Tuning a nanobody against a RelE/ParE family toxin

The starting design was a nanobody modelled against a type II toxin-antitoxin system toxin of the RelE/ParE family, from Prevotellaceae. The target sequence may represent one domain of the protein.

Target: MAEIVVHKLYEEKERQYIIDAYENFGKKTARKWKEELMKIQNFLKKYPEGKPPFLGAPKFSYLLRGANFMRNFKLVYYYDESLDVVHIVDIWDMRQNPKRFSVSKYK

Starting nanobody: QVQLQESGGGLVQAGGSLRLSCAASGSTFSLYPMGWYRQAPGKLRELVAAITSNGKTHYADSVKGRFTISRDNAKNTVYLQMNSLKAEDTAVYYCNAARVIGRRLYEYWGQGTQVTVSS

The predicted pose of the binder on its target:
């Protein structure tokens, strides 16, 4: 099974979105955010290439892929085959202009 | 947690062969994906070959068919067999080990060994 690595940007967004869900919609919604993100990570351990390419992403040294969750959000990741590692780099709100998406923040 | 020591570099004529070794110290060597990278003067460090903990290999296109990576977990050693060497293979070769702990990637690097291919 592949190993999961999370980038700092993803960690910050994961934390902030869960806090926002709790504050705006309560404990049940915050728990659902945590559960949905955990399900995606567990799926990617077994199927690291099991989610489609992130259409509209700019060129990057790896193929960026996205897993949809919570209606309007996409977990953004790539798979490093040489190390058998999944890099989770971002949570993208699909309601934003896709031209504002930038890969320069990803290592 | 992991210390890496490369050996086996040197001067070799084009068309020749060389075998690099990377000895690792650490109690969990078998859990580490390992790799060889190289850096020529004025160039960025590039992946040459990688081997997973379960033995799956990956090679840069420029070395496929000429180089072979292997590991011996009993000896805590990873090898790079380099055949049909070309001047373009001249570089410092670095051993790398990677490990994921708590969803963070940790990499460990050797100090490098010089390979010089003369014509």
């Amino acid at each position: 099974m592949a190993e999961i690595v999370v980038h700092k940007l993803y960690e910050e967004k994961e934390r902030q979105y869960i806090i926002d869900a709790y504050e705006n919609f309560g404990k049940k919604t915050a728990r659902k955010w945590k559960e949905e993100l955990m399900k995606i990570q567990n799926f990617l351990k077994k199927y690291p290439e099991g989610k489609p390419p992130f259409l509209g992403a700019p060129k990057f040294s790896y193929l960026l892929r996205g897993a949809n969750f919570m209606r309007n959000f996409k977990l953004v990741y790539y798979y490093d085959e040489s190390l058998d590692v999944v890099h989770i780099v971002d949570i993208w709100d699909m309601r934003q202009n896709p031209k504002r998406f930038s890969v320069s923040k990803y290592k | 947690q992991v210390q890496l020591q490369e050996s086996g570099g040197g001067l070799v004529q084009a068309g020749g062969s060389l075998r690099l070794s990377c000895a690792a110290s650490g109690s969990t060597f078998s859990l580490y994906p390992m790799g060889w990278y190289r850096q020529a003067p004025g160039k960025l460090r590039e992946l040459v070959a990688a081997i997973t903990s379960n033995g799956k290999t990956h090679y840069a296109d420029s070395v496929k068919g000429r180089f072979t990576i292997s590991r011996d977990n009993a000896k805590n050693t990873v090898y790079l067999q380099m055949n049909s060497l070309k001047a373009e293979d001249t570089a410092v070769y670095y051993c790398n080990a990677a490990r994921v702990i708590g969803r963070r990637l940790y990499e460990y690097w050797g100090q490098g060994t010089q390979v010089t291919v003369s014509s």

Residues are numbered sequentially along each chain, without an antibody numbering scheme. All structures and binding effects here came from computation, and none was measured in a laboratory.

The nanobody's CDR3 lay along a target strand. Its Val100 rested on Glu3 and Val5, and Leu105 also leaned on Val5. Arg103 lay against Ile4 and Val6, paired its backbone with that of Val6, and reached Glu14 and Gln41, while Arg104 formed a salt bridge with the helical Glu11. At a nearby target loop, Ala98 met Leu83, and CDR2's Ala50 and His58 met Ser82. Each trial made swaps in the nanobody and was compared with the reference, the best design up to that point.

The first trial was Glu107His, at a CDR3 position with no lasting target contact. It was predicted to improve binding and became the reference. His107 only grazed the target's Leu83, but Leu105 now settled against that residue too. Removing a negative charge near an acidic, partly hydrophobic patch may have helped.

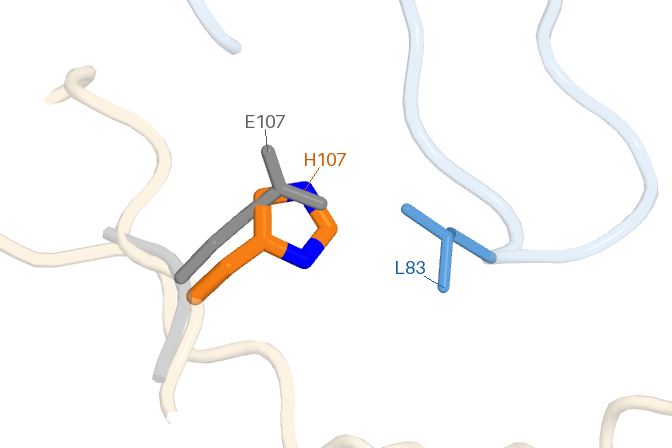
Glu107His near the target's Leu83, with the old side chain gray, the new one orange and target residues blue. Each close-up shows one of several predicted models, with close polar atoms joined by dashes; only those that persist from model to model count as bonds in the text.

Arg103Trp replaced the arginine that paired with the target's Val6, formed a salt bridge with Glu14 and hydrogen-bonded to Gln41. The variant ranked worse. Tryptophan kept the backbone bond and lay against Ile4 and Val6, but lost the Glu14 and Gln41 links. New contacts elsewhere, from Pro33 to Leu83 and Lys56 to Glu81, did not compensate. The site seemed to suit a flexible side chain with a polar tip.

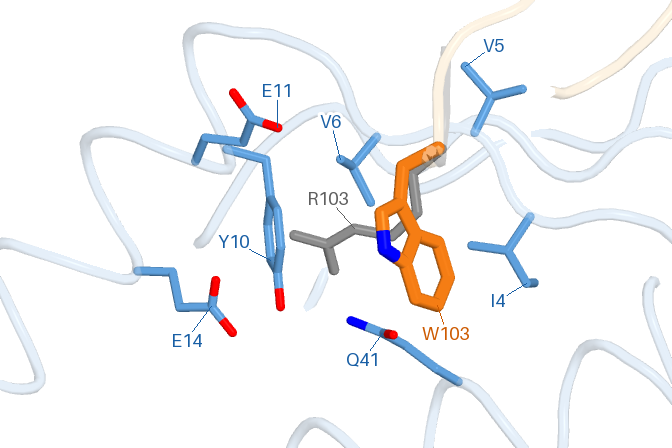
Arg103Trp with the target's Ile4, Val6, Glu14 and Gln41.

Next came Thr52Ser + Val100Tyr + Leu105Thr. CDR2's Thr52 had skimmed the target from Ser82 to Asp84, Val100 had sat on Glu3 and Val5, and Leu105 on Val5 and Leu83. Predicted binding was greatly reduced, and the model found no reliable placement. A bulky ring and a small polar residue may have spoiled the fit around Val5, though no single swap could be blamed.

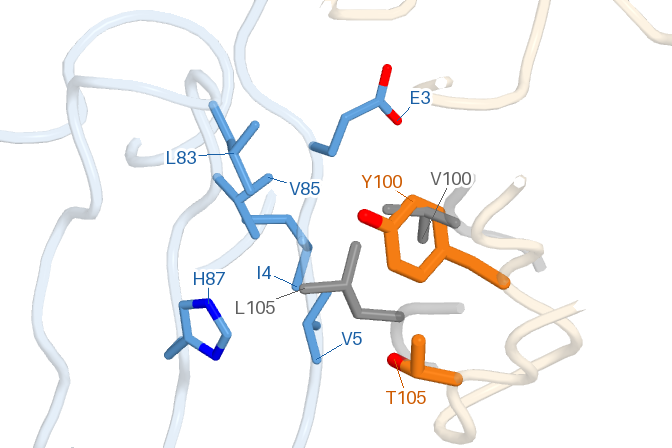
Val100Tyr and Leu105Thr around the target's Glu3, Val5 and Leu83.

Ala98Leu + Arg104Lys + Leu105Met changed both residues resting on the target's Leu83, along with the partner of Glu11. The calculation disfavored it. Leu98 still met Leu83 and Lys104 kept the salt bridge, while Met105 held Val5 but traded Leu83 for His87. That trade, or crowding from the larger Leu98, might have been the cost.

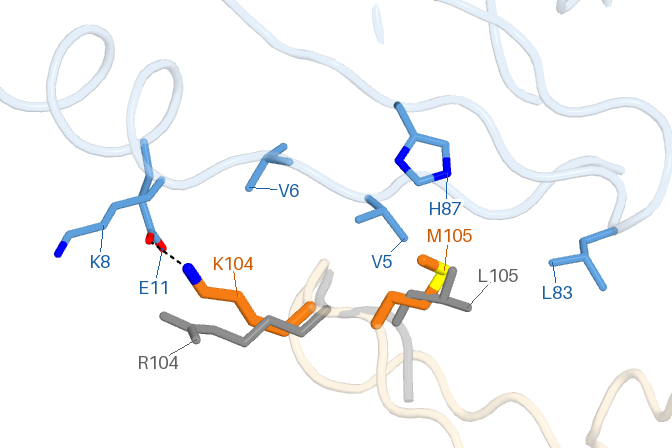
Leu105Met and Arg104Lys with the target's Val5, Glu11, Leu83 and His87.

Arg103Ile + Arg104Met + Leu105Glu rewrote the CDR3 stretch that held the target's Val5, Val6, Glu11, Glu14, Gln41 and Leu83. It ranked far worse, with the binding position left uncertain. Together these swaps removed the positive charges facing glutamates and put an acid where hydrophobic side chains had met, either of which could have hurt.

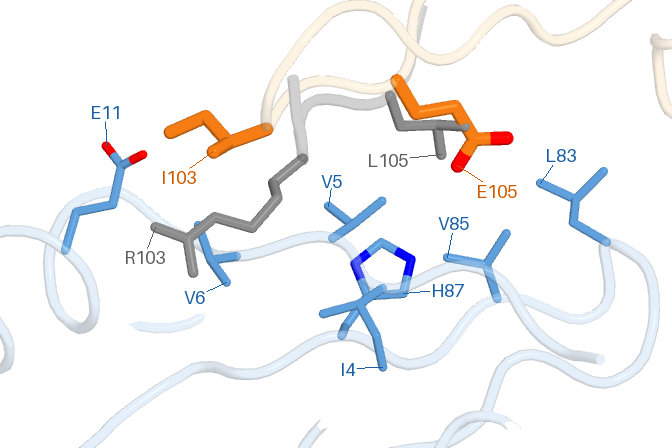
Arg103Ile and Leu105Glu overlaid on the reference pose, near the target's Val5, Val6 and Leu83.

Val100Met altered only the valine lying on the target's Glu3 and Val5. It was predicted to impair binding severely, and no dependable pose emerged. Methionine is hydrophobic too, so the compact shape of valine probably mattered.

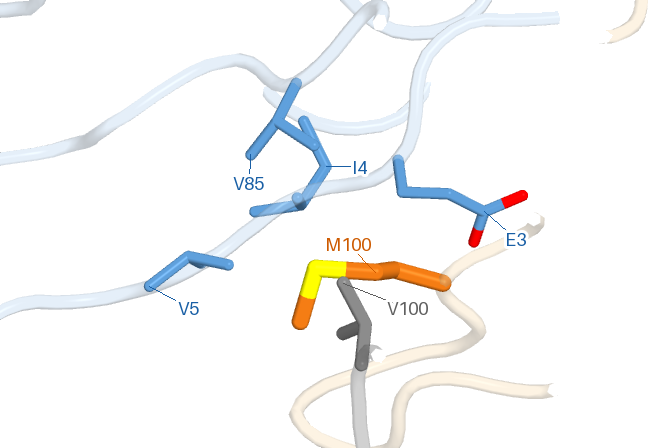
Val100Met beside the target's Glu3, Val5 and Val85.

Pro33Tyr + Thr52Tyr + His107Ile involved one residue from each CDR, all in glancing contact with the target's Leu83. The modelled interface deteriorated sharply. Tyr33 pressed on Leu83 and Tyr52 hydrogen-bonded to the Ser82 backbone, but Ile107 found no steady partner, and Ala50 and His58 both lost Ser82. The large rings may have pushed CDR2 off its seat.

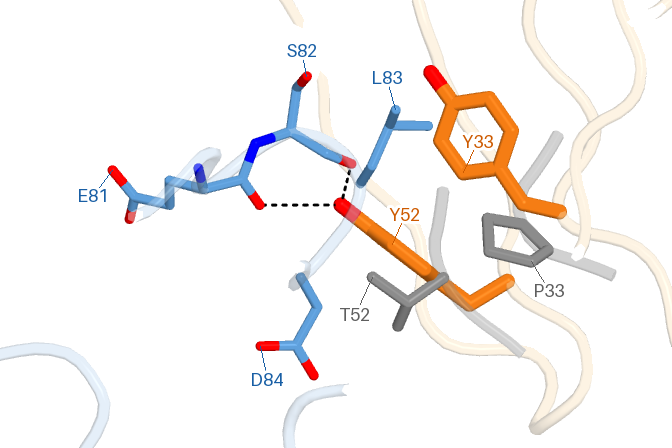
Thr52Tyr and Pro33Tyr by the target's Glu81, Ser82, Leu83 and Asp84.

His58Lys changed a CDR2 residue that sat against the target's Ser82. Predicted binding was reduced. Lysine still met Ser82 and Pro33 moved onto Leu83, but Arg103 lost its hydrogen bond to Gln41. The local contacts offered little explanation, although a flat ring may rest here better than a flexible chain.

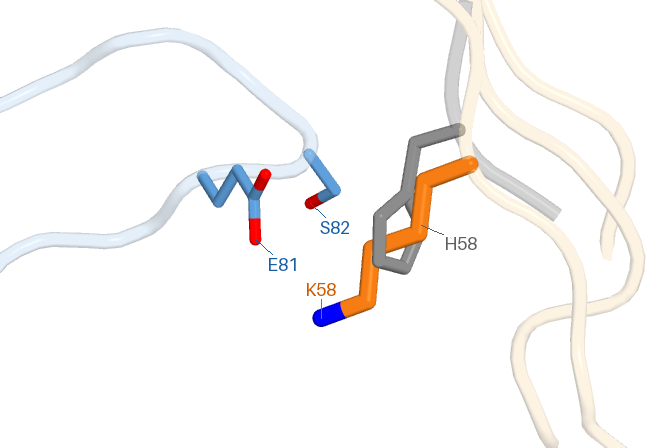
His58Lys next to the target's Glu81 and Ser82.

In Thr52Val + Ala98Ile + Leu105Ile, all the old residues had some contact with the target's Leu83, and Leu105 also covered Val5. The calculation strongly disfavored the set and could not place the nanobody with confidence. Crowding around Leu83 was plausible, particularly with isoleucine replacing a small alanine, but the swaps were not separated here.

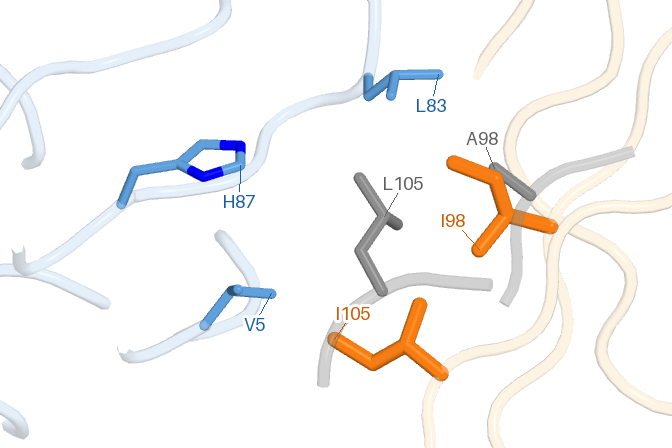
Leu105Ile and Ala98Ile overlaid on the reference pose, with the target's Val5, Leu83 and His87.

Pro33Ser + Arg103Lys paired a CDR1 residue that brushed the target's Leu83 with the arginine engaging Val6, Glu14 and Gln41. The modelled interface improved, and both swaps entered the reference. Ser33 remained peripheral. Lys103 kept the Val6 contacts and the Gln41 hydrogen bond, while Arg104 gained a hydrogen bond to the Val6 backbone. The Glu14 salt bridge disappeared, suggesting it was dispensable, though neither swap could take the credit alone.

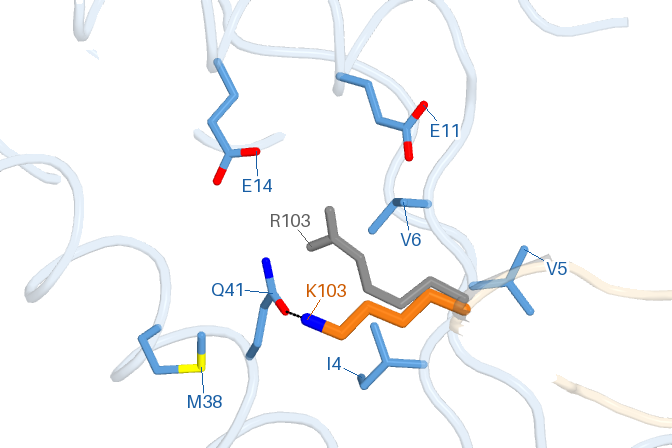
Arg103Lys with the target's Val6, Glu11, Glu14 and Gln41.

Lys56Asn + Lys103Trp replaced a CDR2 lysine just within reach of the target's Asp84 and the CDR3 lysine bonded to Val6 and Gln41. This pair ranked worse. Asn56 held no lasting contact, and tryptophan again kept the backbone pairing and lay on Ile4 and Val6 while giving up Gln41. That repeated loss hinted that the polar link was worth more than the added bulk.

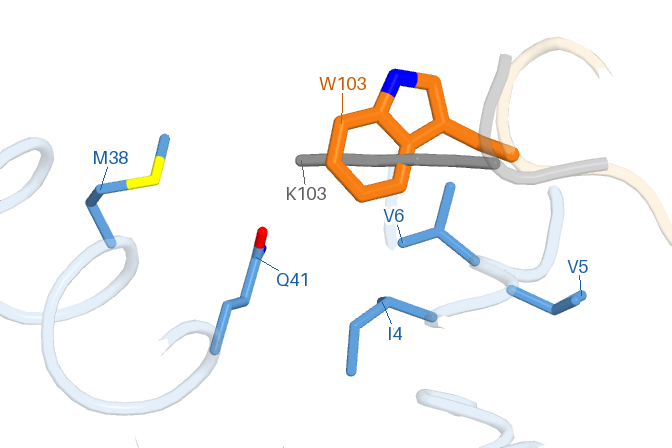
Lys103Trp among the target's Ile4, Val6, Met38 and Gln41.

Then came Lys56Arg + Gly102Asn + Arg104Lys. Lys56 had skimmed the target's Asp84, Gly102 had no steady partner, and Arg104 had bonded to Glu11 and the Val6 backbone. Predicted binding was improved, and all three swaps were carried forward. Arg56 lay against Asp84, formed a salt bridge with it and hydrogen-bonded to Tyr79. Asn102 stayed clear of the target, Lys104 kept only Glu11, and Lys103 gained contact with Ile4. Arginine's longer reach and broad charged tip at 56 offered the likeliest explanation, though that swap was not tested alone.

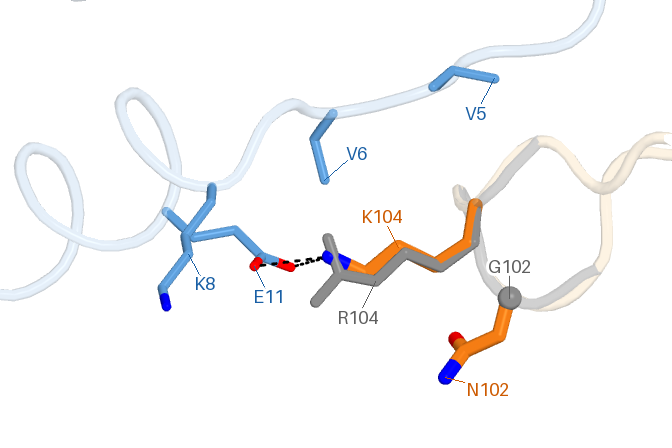
Arg104Lys and Gly102Asn near the target's Val6, Lys8 and Glu11.

His58Tyr + Val100His + His107Val changed the nanobody's contacts with Ser82, with Glu3 and Val5, and, faintly, with Leu83. It ranked much worse and yielded no trustworthy pose. Given the earlier methionine result, losing Val100 was the leading suspect.

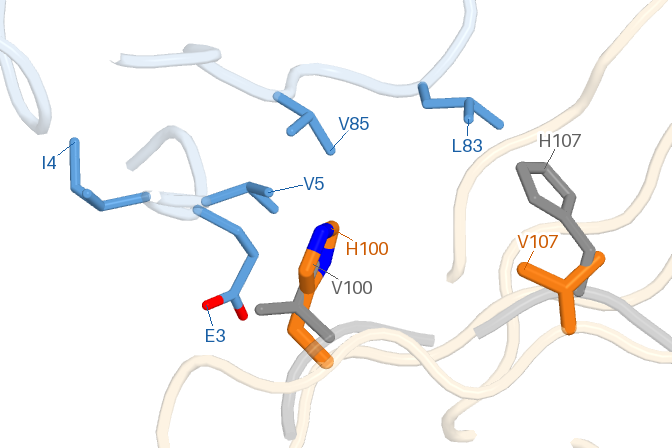
Val100His and His107Val overlaid on the reference pose, by the target's Glu3, Val5 and Leu83.

Val100Arg put a positive charge in place of the valine on the target's Glu3 and Val5. Predicted binding fell steeply, and the model settled on no clear arrangement. However attractive Glu3 looked as a salt bridge partner, the position appeared to need a small side chain.

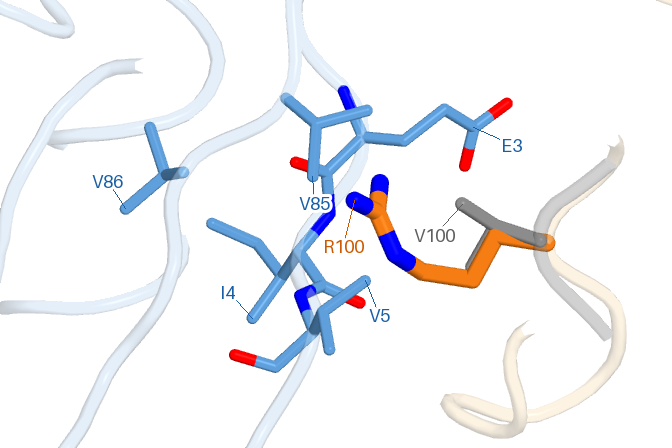
Val100Arg overlaid on the reference pose, with the target's Glu3, Val5 and Val85.

Leu105Ile on its own reshaped the side chain spanning the target's Val5 and Leu83. Predicted binding was essentially unchanged, so the reference stayed. Isoleucine kept Val5 and let go of Leu83, while His58 picked up Glu81. Covering Val5 seemed to be the main job here, which shifted suspicion for the earlier poor isoleucine and methionine combinations toward their other swaps, including those at Ala98.

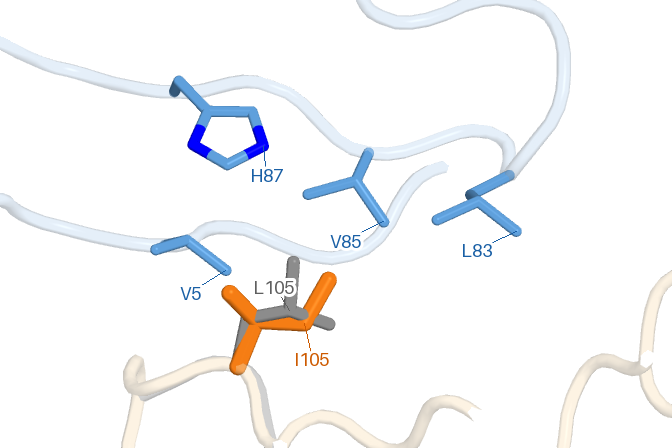
Leu105Ile with the target's Val5, Leu83, Val85 and His87.

His58Asn + Val100Ile changed the ring on the target's Ser82 and the valine on Glu3 and Val5. The calculation disfavored this pair by a wide margin. Asn58 kept Ser82, and Ile100 kept its partners and added Val85, but Lys103 lost Ile4. Even one extra carbon at 100 may have nudged CDR3, although losing the ring at 58 could also have contributed.

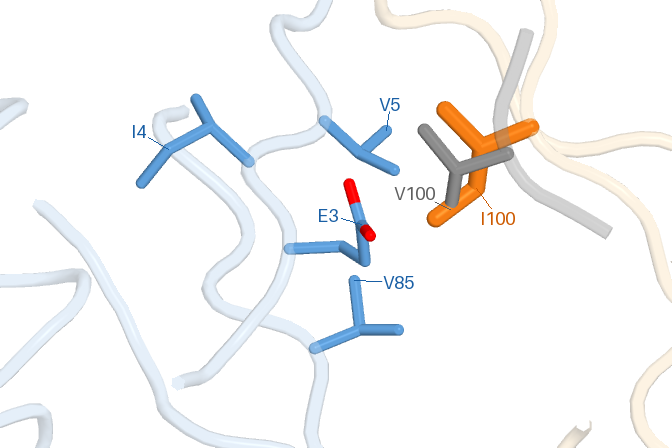
Val100Ile against the target's Glu3, Ile4, Val5 and Val85.

His58Phe exchanged the ring on the target's Ser82 for a nonpolar one. It ranked about level with the reference and was not adopted. Phenylalanine lay against both Glu81 and Ser82, suggesting that histidine's flat shape mattered more than its polarity.

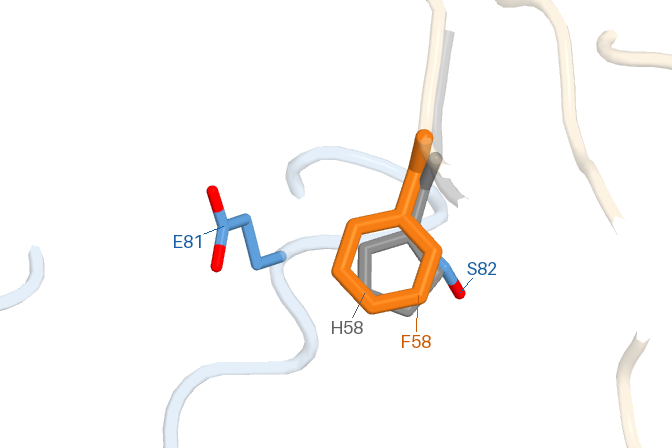
His58Phe beside the target's Glu81 and Ser82.

The best design overall carried Pro33Ser + Lys56Arg + Gly102Asn + Arg103Lys + Arg104Lys + Glu107His. It ranked far better than the start, and its interface was predicted with confidence.

Final nanobody: QVQLQESGGGLVQAGGSLRLSCAASGSTFSLYSMGWYRQAPGKLRELVAAITSNGRTHYADSVKGRFTISRDNAKNTVYLQMNSLKAEDTAVYYCNAARVINKKLYHYWGQGTQVTVSS

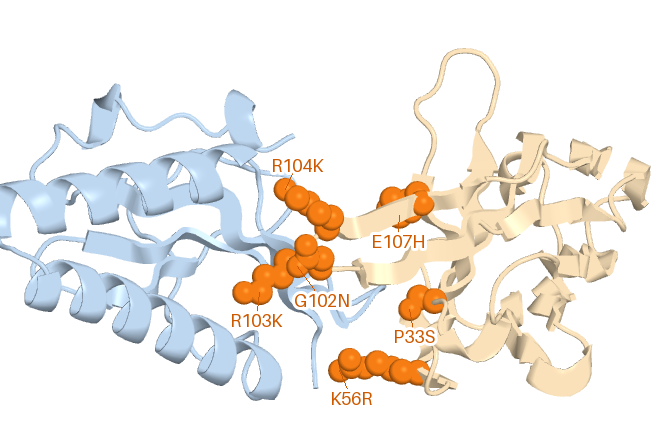
The final complex, with the target pale blue, the nanobody pale orange and the side chains that differ from the start as orange spheres.

For this target, the predictions favor a CDR3 fitted closely to the strand from Glu3 to Val6. On the nanobody, that means valine at 100, leucine or isoleucine at 105 to cover Val5, and a flexible, polar-tipped residue such as lysine at 103, pairing with the Val6 backbone and reaching Gln41. Positive side chains suit 104, facing Glu11, and 56, where arginine engages Asp84 and Tyr79. Around the target's Ser82 and Leu83, the favored designs keep small residues at 33, 50, 52 and 98, histidine or phenylalanine at 58, and histidine rather than glutamate at 107. The predictions argue against anything larger than valine at 100, tryptophan at 103, lysine at 58, and combinations that crowd the Leu83 loop or strip the positive charges from CDR3.